Student: The target is profilin, an actin-binding protein, from Naegleria.

Its sequence is: MATLPWTQWVQGALLAPSAASGVEAVLLIGKDGAMWGLAGNWNVSPTEAQSLAALLKGWTEQSAPISPTFAGSKFMGIRCDGTEFVCNGPNKTAAVGVVCPKTVVVAMGKLEQARTISAAIGKAVSAVNEYL

The starting minibinder is: SLRSQFSAVLRVVGRLQRRINRAEDRLEEVEGVDEREARRLRRRIRRLRRRLRRYFKIFMRLGDEVEAREAAAAQ

A model of the two together, with the target as the first chain:
């Protein structure tokens, strides 16, 4: 399900400039739960991707924070606003997700860098927003 | 080669993305302050986005072709 062009795109847009961004791993899924891209040695399963899509169905700024599982580890939701969510993972990690019209971009890294990770996602999404 | 063409287009896409990002950062700095420069930047961003759309289509097509050919070769 993950494809070469989408995986290469997330590597280039989010991992390659990672020294400034703090992004250590990236997941790109369609809103139907299909994996479009996965990078950074992050073993997110198709089942986990489908579960994330299910958690985000009908999700709004009034919804409860979500707690998805990525690569076998549960990330505990701490905030959401209907477009972005932030979750705490084990060993002081965070997953930051941005909901686009057709997709969801999730980047993982250190919790202390969550704001930098969020900004990196925003820049990447903005450049190709009509495809996401 | 097909893989070489894919890599070349990926580099072009990356350059265009970085140019758009820099222009958008500059626009944010000058909007409401220097409107002549802001208008120039908006035009430049539109042109860059049109080019990115063209190359991104090629990038996606070449990537799919590389993937299909490599999957077939693995059989």
């Amino acid at each position: 399900m993950a494809t070469l062009p989408w995986t290469q795109w997330v590597q280039g847009a989010l991992l390659a400039p990672s020294a400034a961004s703090g992004v250590e791993a990236v997941l790109l899924i369609g809103k139907d739960g299909a994996m479009w891209g996965l990078a950074g040695n992050w073993n997110v399963s198709p089942t986990e991707a489908q579960s994330l899509a299910a958690l985000l169905k009908g999700w709004t700024e009034q919804s409860a924070p979500i707690s998805p599982t990525f690569a076998g580890s549960k990330f505990m939701g701490i905030r959401c606003d209907g477009t972005e969510f932030v979750c705490n993972g084990p060993n002081k990690t965070a997953a930051v997700g941005v909901v686009c019209p057709k997709t969801v971009v999730v980047a993982m890294g250190k919790l202390e860098q969550a704001r930098t990770i969020s900004a990196a996602i925003g820049k990447a999404v903005s450049a190709v927003n009509e495809y996401l | 080669s097909l893989r070489s063409q894919f890599s070349a287009v990926l580099r072009v896409v990356g350059r265009l993305q970085r140019r758009i990002n820099r222009a958008e950062d500059r626009l944010e700095e000058v909007e409401g302050v220097d409107e002549r420069e802001a208008r120039r930047l908006r035009r430049r961003i539109r042109r860059l986005r049109r080019r990115l759309r063209r190359y991104f289509k090629i990038f996606m097509r070449l990537g799919d072709e590389v993937e299909a050919r490599e999957a077939a070769a693995a059989q």

Which site does the binder cover?

Tutor: Its two helices lie against profilin's N-terminal region, around Leu4, Pro5, Trp6 and Trp9, and profilin's C-terminal helix, from Lys123 to Tyr131. All structures and binding changes here come from computational predictions of each variant's interface, with nothing measured. We call the best design so far the reference.

Student: True or false: compared with the starting design, F59L with M60A changes binding very little.

Tutor: False; predicted binding deteriorates. In the binder's second helix, Phe59 rests on target Pro5 and Trp9, and Met60 on target Pro5 and Trp6. Leu59 meets Trp6 instead, Ala60 only grazes profilin, and the binder shifts. Smaller side chains probably cover this hydrophobic patch less well, though neither substitution can be blamed alone.

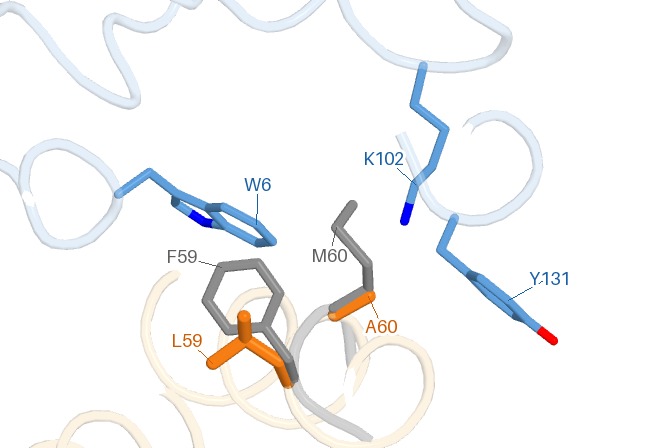
F59L and M60A near target Trp6, Lys102 and Tyr131, with the old binder overlaid on the new pose, old side chains gray, new ones orange and target residues blue. These views use one predicted model apiece and draw its polar contacts as dashes; the text counts only contacts that most of the models share.

Student: Where does the G63E variant stand relative to the reference?

Tutor: Far behind in predicted binding. Binder Gly63, in the second helix, lies just within reach of target Leu4 and Pro5. With glutamate, the model cannot place the binder reliably. There may be too little room for a side chain, especially a charged one beside nonpolar residues.

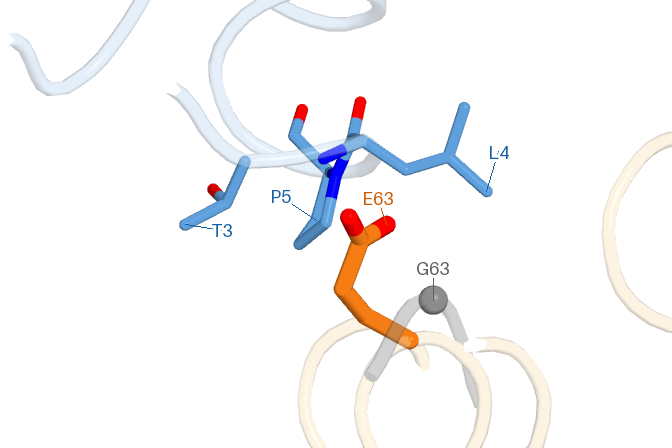
G63E overlaid on the reference pose, beside target Thr3, Leu4 and Pro5.

Student: What happens to affinity when R53F is introduced?

Tutor: Predicted affinity falls sharply. Arg53, in the binder's second helix, forms a salt bridge with target Glu130 and a backbone hydrogen bond to target Tyr131. The phenylalanine variant has no dependable binding arrangement, so I can only infer that a nonpolar ring suits this spot poorly.

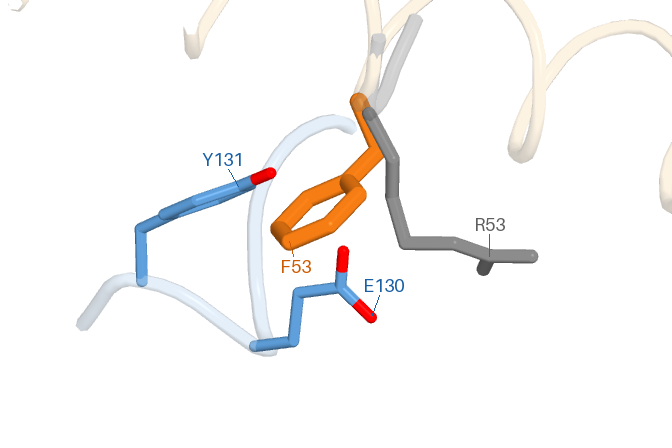
R53F overlaid on the reference pose, beside target Glu130 and Tyr131.

Student: In the model, does F6T with E67D tighten or loosen the complex?

Tutor: It loosens the modelled complex. Phe6, in the binder's first helix, covers target Leu4, Pro5 and Gln8, whereas threonine keeps only Pro5. Glu67, in the second helix, lies against target Thr3 and Leu4 and hydrogen-bonds to the Leu4 backbone; the shorter aspartate merely brushes target Met1 and Thr3. Either loss could matter, and a new hydrogen bond from binder Ser7 to target Gln8 apparently cannot compensate.

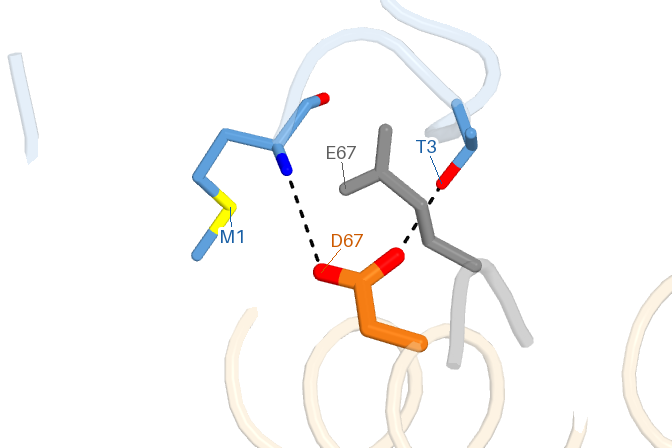
E67D near target Met1 and Thr3, with the old binder overlaid on the new pose.

Student: Does E67R improve affinity?

Tutor: No, predicted affinity drops steeply. The bond to target Leu4's backbone disappears, the binder shifts, and its Arg67 settles against target Trp36. Binder Phe6 also loses target Leu4 and Gln8. Glutamate can accept a hydrogen bond from a backbone amide while arginine's side chain cannot, which may explain the slip.

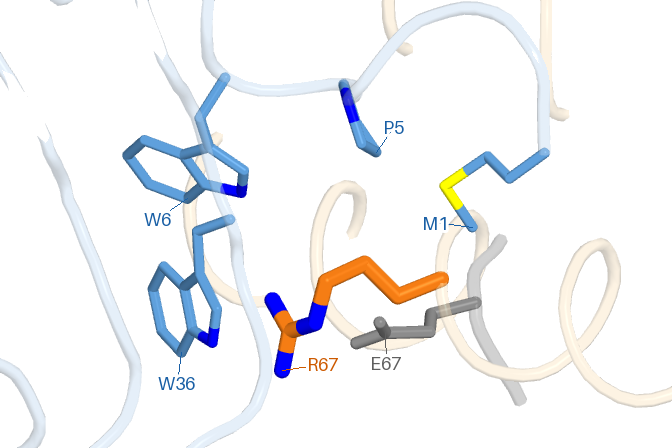
E67R with target Met1, Pro5, Trp6 and Trp36, the old binder overlaid on the new pose.

Student: True or false: R53V changes binding very little.

Tutor: False; predicted binding deteriorates greatly. Where arginine engages target Glu130 and Tyr131, valine leaves the binder's placement uncertain. It has no polar side-chain group, and its branched shape is less comfortable in a helix; either might contribute.

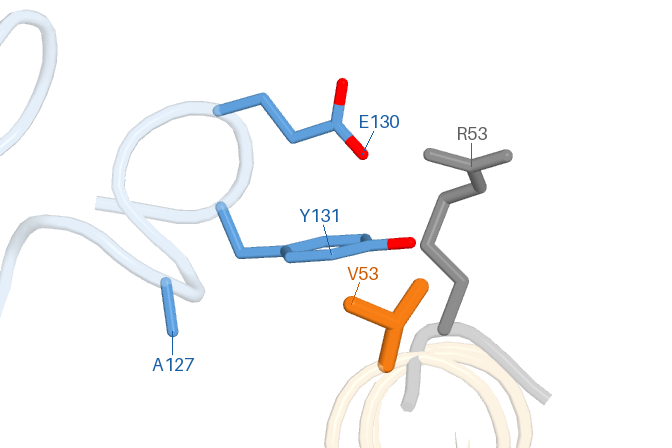
R53V beside target Ala127, Glu130 and Tyr131.

Student: Where does G63W stand against the reference?

Tutor: Far behind, by prediction. Glycine's light touch on target Leu4 and Pro5 gives way to a complex the model cannot settle. Tryptophan is uncharged, so crowding is a likelier explanation than charge for both this result and the glutamate one.

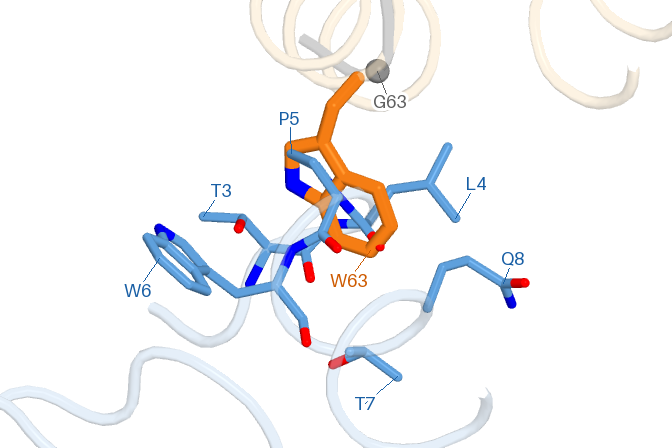
G63W overlaid on the reference pose, along target Thr3 through Gln8.

Student: What happens to affinity with R53N?

Tutor: Predicted affinity rises, and this variant becomes the reference. Binder Asn53 gives up the salt bridge to target Glu130 but keeps the backbone hydrogen bond to target Tyr131, adding packing and further hydrogen bonding with that tyrosine. The salt bridge is therefore dispensable. A compact polar side chain seems to suit Tyr131 in a way that phenylalanine and valine do not.

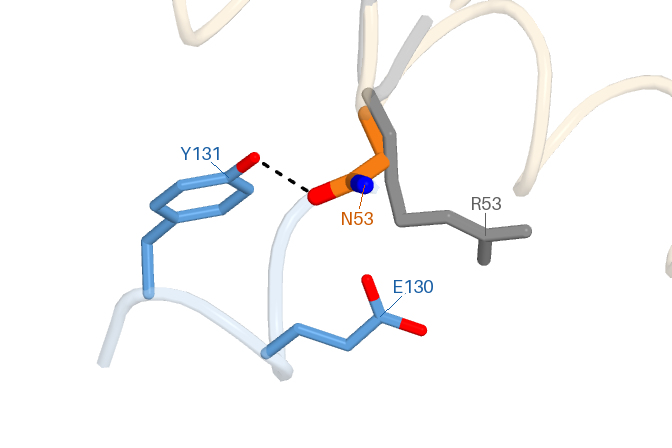
R53N beside target Glu130 and Tyr131.

Student: Does F56W tighten or loosen the modelled complex?

Tutor: It loosens it greatly, and no reliable pose is predicted. Phe56, in the binder's second helix, nestles among target Trp6, Trp9, Val128 and Tyr131, bridging profilin's terminal helices. Tryptophan is also aromatic, but its larger ring system probably overfills that space.

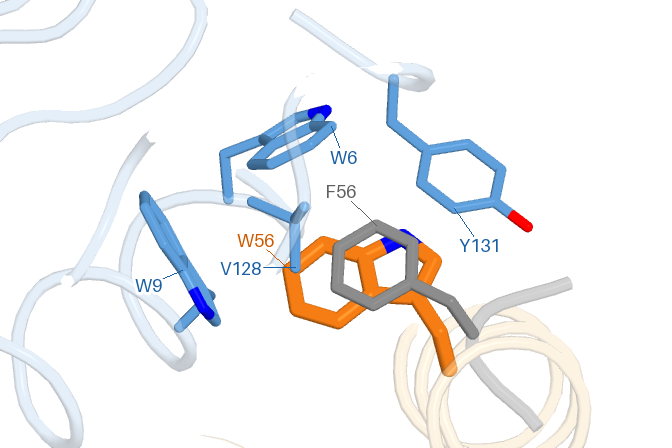
F56W among target Trp6, Trp9, Val128 and Tyr131.

Student: Does Q17H with M60L improve affinity?

Tutor: Yes, predicted affinity improves, and both join Asn53 in the reference. Gln17, in the binder's first helix, hydrogen-bonds to target Trp9 and touches Ala127. Histidine trades that bond for broader packing against target Trp9, Ala13, Ala124 and Ala127. Binder Leu60 keeps methionine's contacts with target Pro5 and Trp6 and adds Tyr131. Fuller packing plausibly helps, but this variant cannot divide the credit.

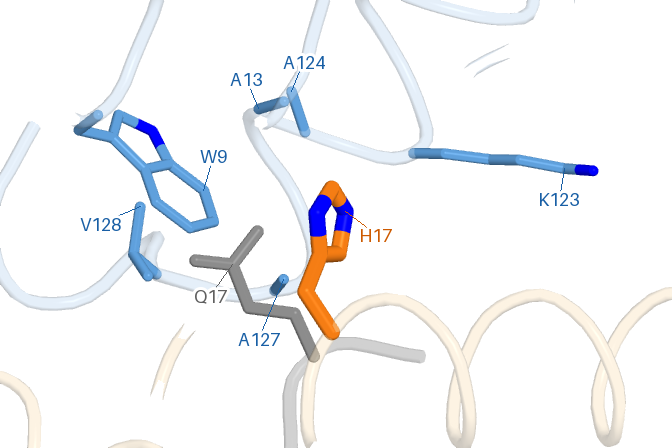
Q17H among target Trp9, Ala13, Lys123, Ala124, Ala127 and Val128.

Student: True or false: G63F changes binding very little.

Tutor: False; computed binding deteriorates severely, with no trustworthy placement. Like glutamate and tryptophan, phenylalanine adds bulk where glycine passes target Leu4 and Pro5. Even a hydrophobic match seems useless without room for it.

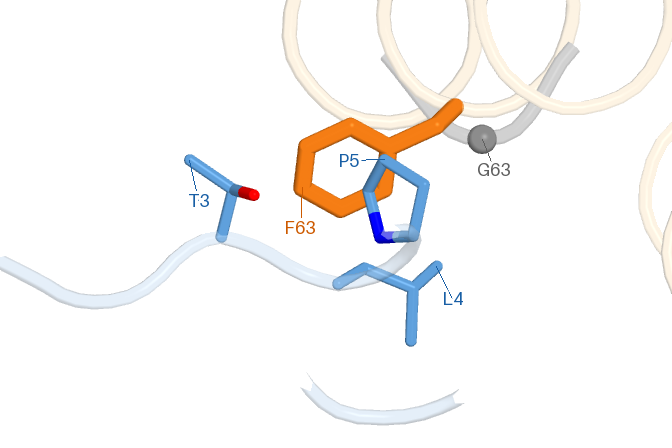
G63F overlaid on the reference pose, beside target Thr3, Leu4 and Pro5.

Student: Where does F6R stand relative to the reference?

Tutor: Far behind in predicted binding. The binder's phenyl ring lies across target Leu4, Pro5 and Gln8, while arginine yields no convincing complex. A flexible, charged side chain is probably a poor cover for this largely nonpolar surface.

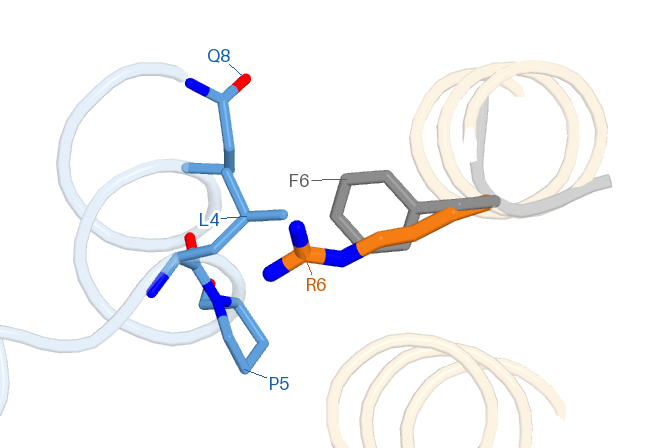
F6R overlaid on the reference pose, beside target Leu4, Pro5 and Gln8.

Student: What happens to affinity when D64E is introduced?

Tutor: Predicted affinity holds about steady, so the reference keeps Asp64. Either acid at this second-helix position only skims target Pro5. Elsewhere, binder His17 gains a hydrogen bond to target Trp9, while binder Val13 and Asn21 lose packing. The extra length seems to matter little at the rim.

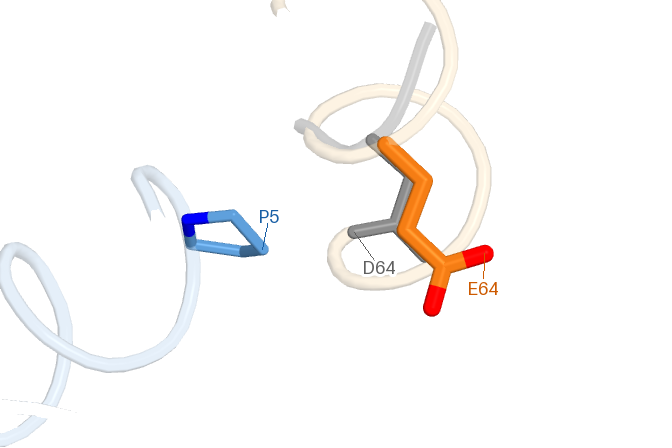
D64E beside target Pro5.

Student: Does D25Y with E67L tighten or loosen the complex?

Tutor: It loosens the modelled complex greatly, leaving the pose unresolved. Asp25, in the binder's first helix, forms a salt bridge with target Lys123, and binder Glu67 bonds to target Leu4's backbone. Tyrosine lacks the charge and leucine the hydrogen-bond acceptor, but their separate costs are unknown.

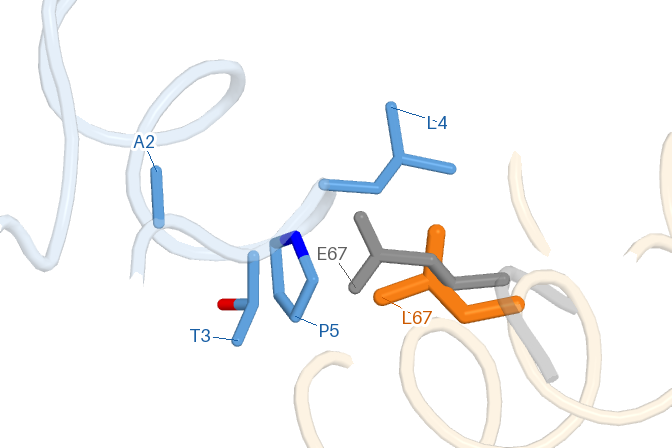
E67L beside target Ala2, Thr3, Leu4 and Pro5.

Student: Does L60M improve affinity?

Tutor: No, predicted affinity drops a long way. Methionine still meets target Pro5 and Trp6, but both it and binder Asn53 lack the reference's packing against target Tyr131. This reversal isolates Leu60 as important when His17 is present, perhaps because its branched shape fits against the tyrosine. The contact changes hardly explain so large a drop.

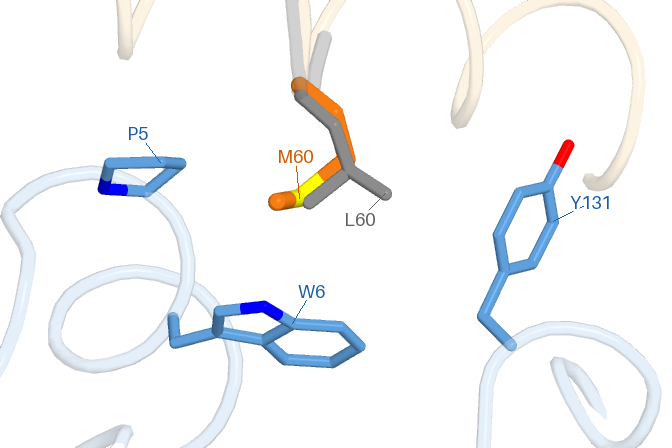
L60M beside target Pro5, Trp6 and Tyr131.

Student: True or false: G14L changes binding very little.

Tutor: False; predicted binding improves, and Leu14 enters the reference. Gly14, in the binder's first helix, makes no consistent contact, whereas leucine reaches target Gly12 and Ala13. Those small residues probably leave room for it, and leucine also favors a helix more than glycine does. Elsewhere, binder His17 hydrogen-bonds to target Trp9, binder Asn53 bonds to target Ala127's backbone, and binder Lys57 meets target Tyr131.

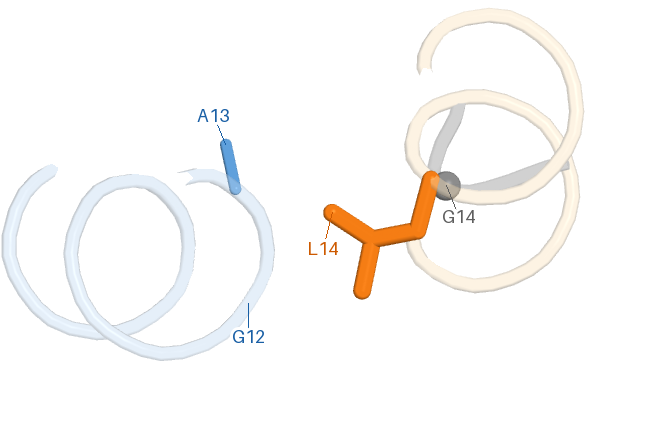
G14L beside target Gly12 and Ala13.

Student: Where does L14A with E67K stand against the reference?

Tutor: Far behind in computed binding. Binder Ala14 loses hold of target Gly12 and Ala13, and binder Lys67 scarcely reaches target Leu4, without glutamate's hydrogen bond to its backbone. Both losses agree with earlier variants, though their shares cannot be separated here.

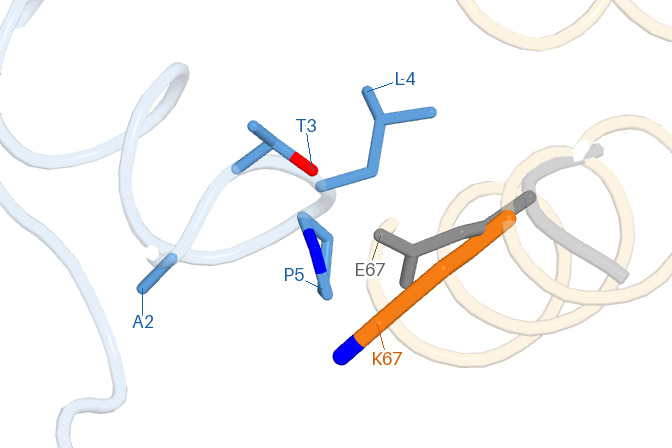
E67K beside target Ala2, Thr3, Leu4 and Pro5.

Student: Which design is best overall?

Tutor: The one carrying G14L, Q17H, R53N and M60L. It is predicted to bind far better than the start, and its interface is modelled with confidence.

Its sequence is: SLRSQFSAVLRVVLRLHRRINRAEDRLEEVEGVDEREARRLRRRIRRLRRRLNRYFKIFLRLGDEVEAREAAAAQ

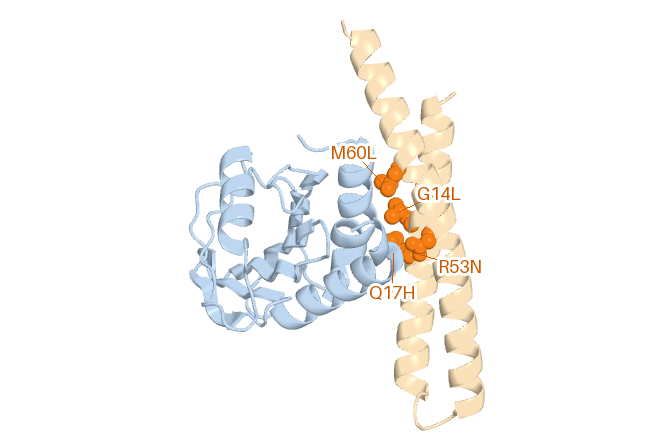
The whole final complex, with profilin pale blue, the binder pale orange and the G14L, Q17H, R53N and M60L side chains as orange spheres.

Student: What does this target want from a binder?

Tutor: The predictions favor a closely fitted hydrophobic center, with binder Phe56, Phe59 and Leu60 covering target Pro5, Trp6, Trp9, Val128 and Tyr131. On the binder's first helix, they favor a ring at position 6 against target Leu4 and Pro5, and leucine at 14 over target Gly12 and Ala13. Binder His17 fits beside target Trp9, although its own benefit is never isolated.

Around that center, they favor well-placed polar groups: asparagine at binder position 53 for target Tyr131, and glutamate at 67 to reach target Leu4's backbone. Binder Asp25 pairs with target Lys123, but its importance alone is untested.

In the binder, the predictions argue against bulk in place of Gly63, a larger ring at 56, phenylalanine or valine at 53, positive charge at 6 or 67, a return to methionine at 60, and shrinking 59 and 60 together. The binder's two interface glycines show why space matters: position 14 appears to offer a gap worth filling, while position 63 appears to need to stay small.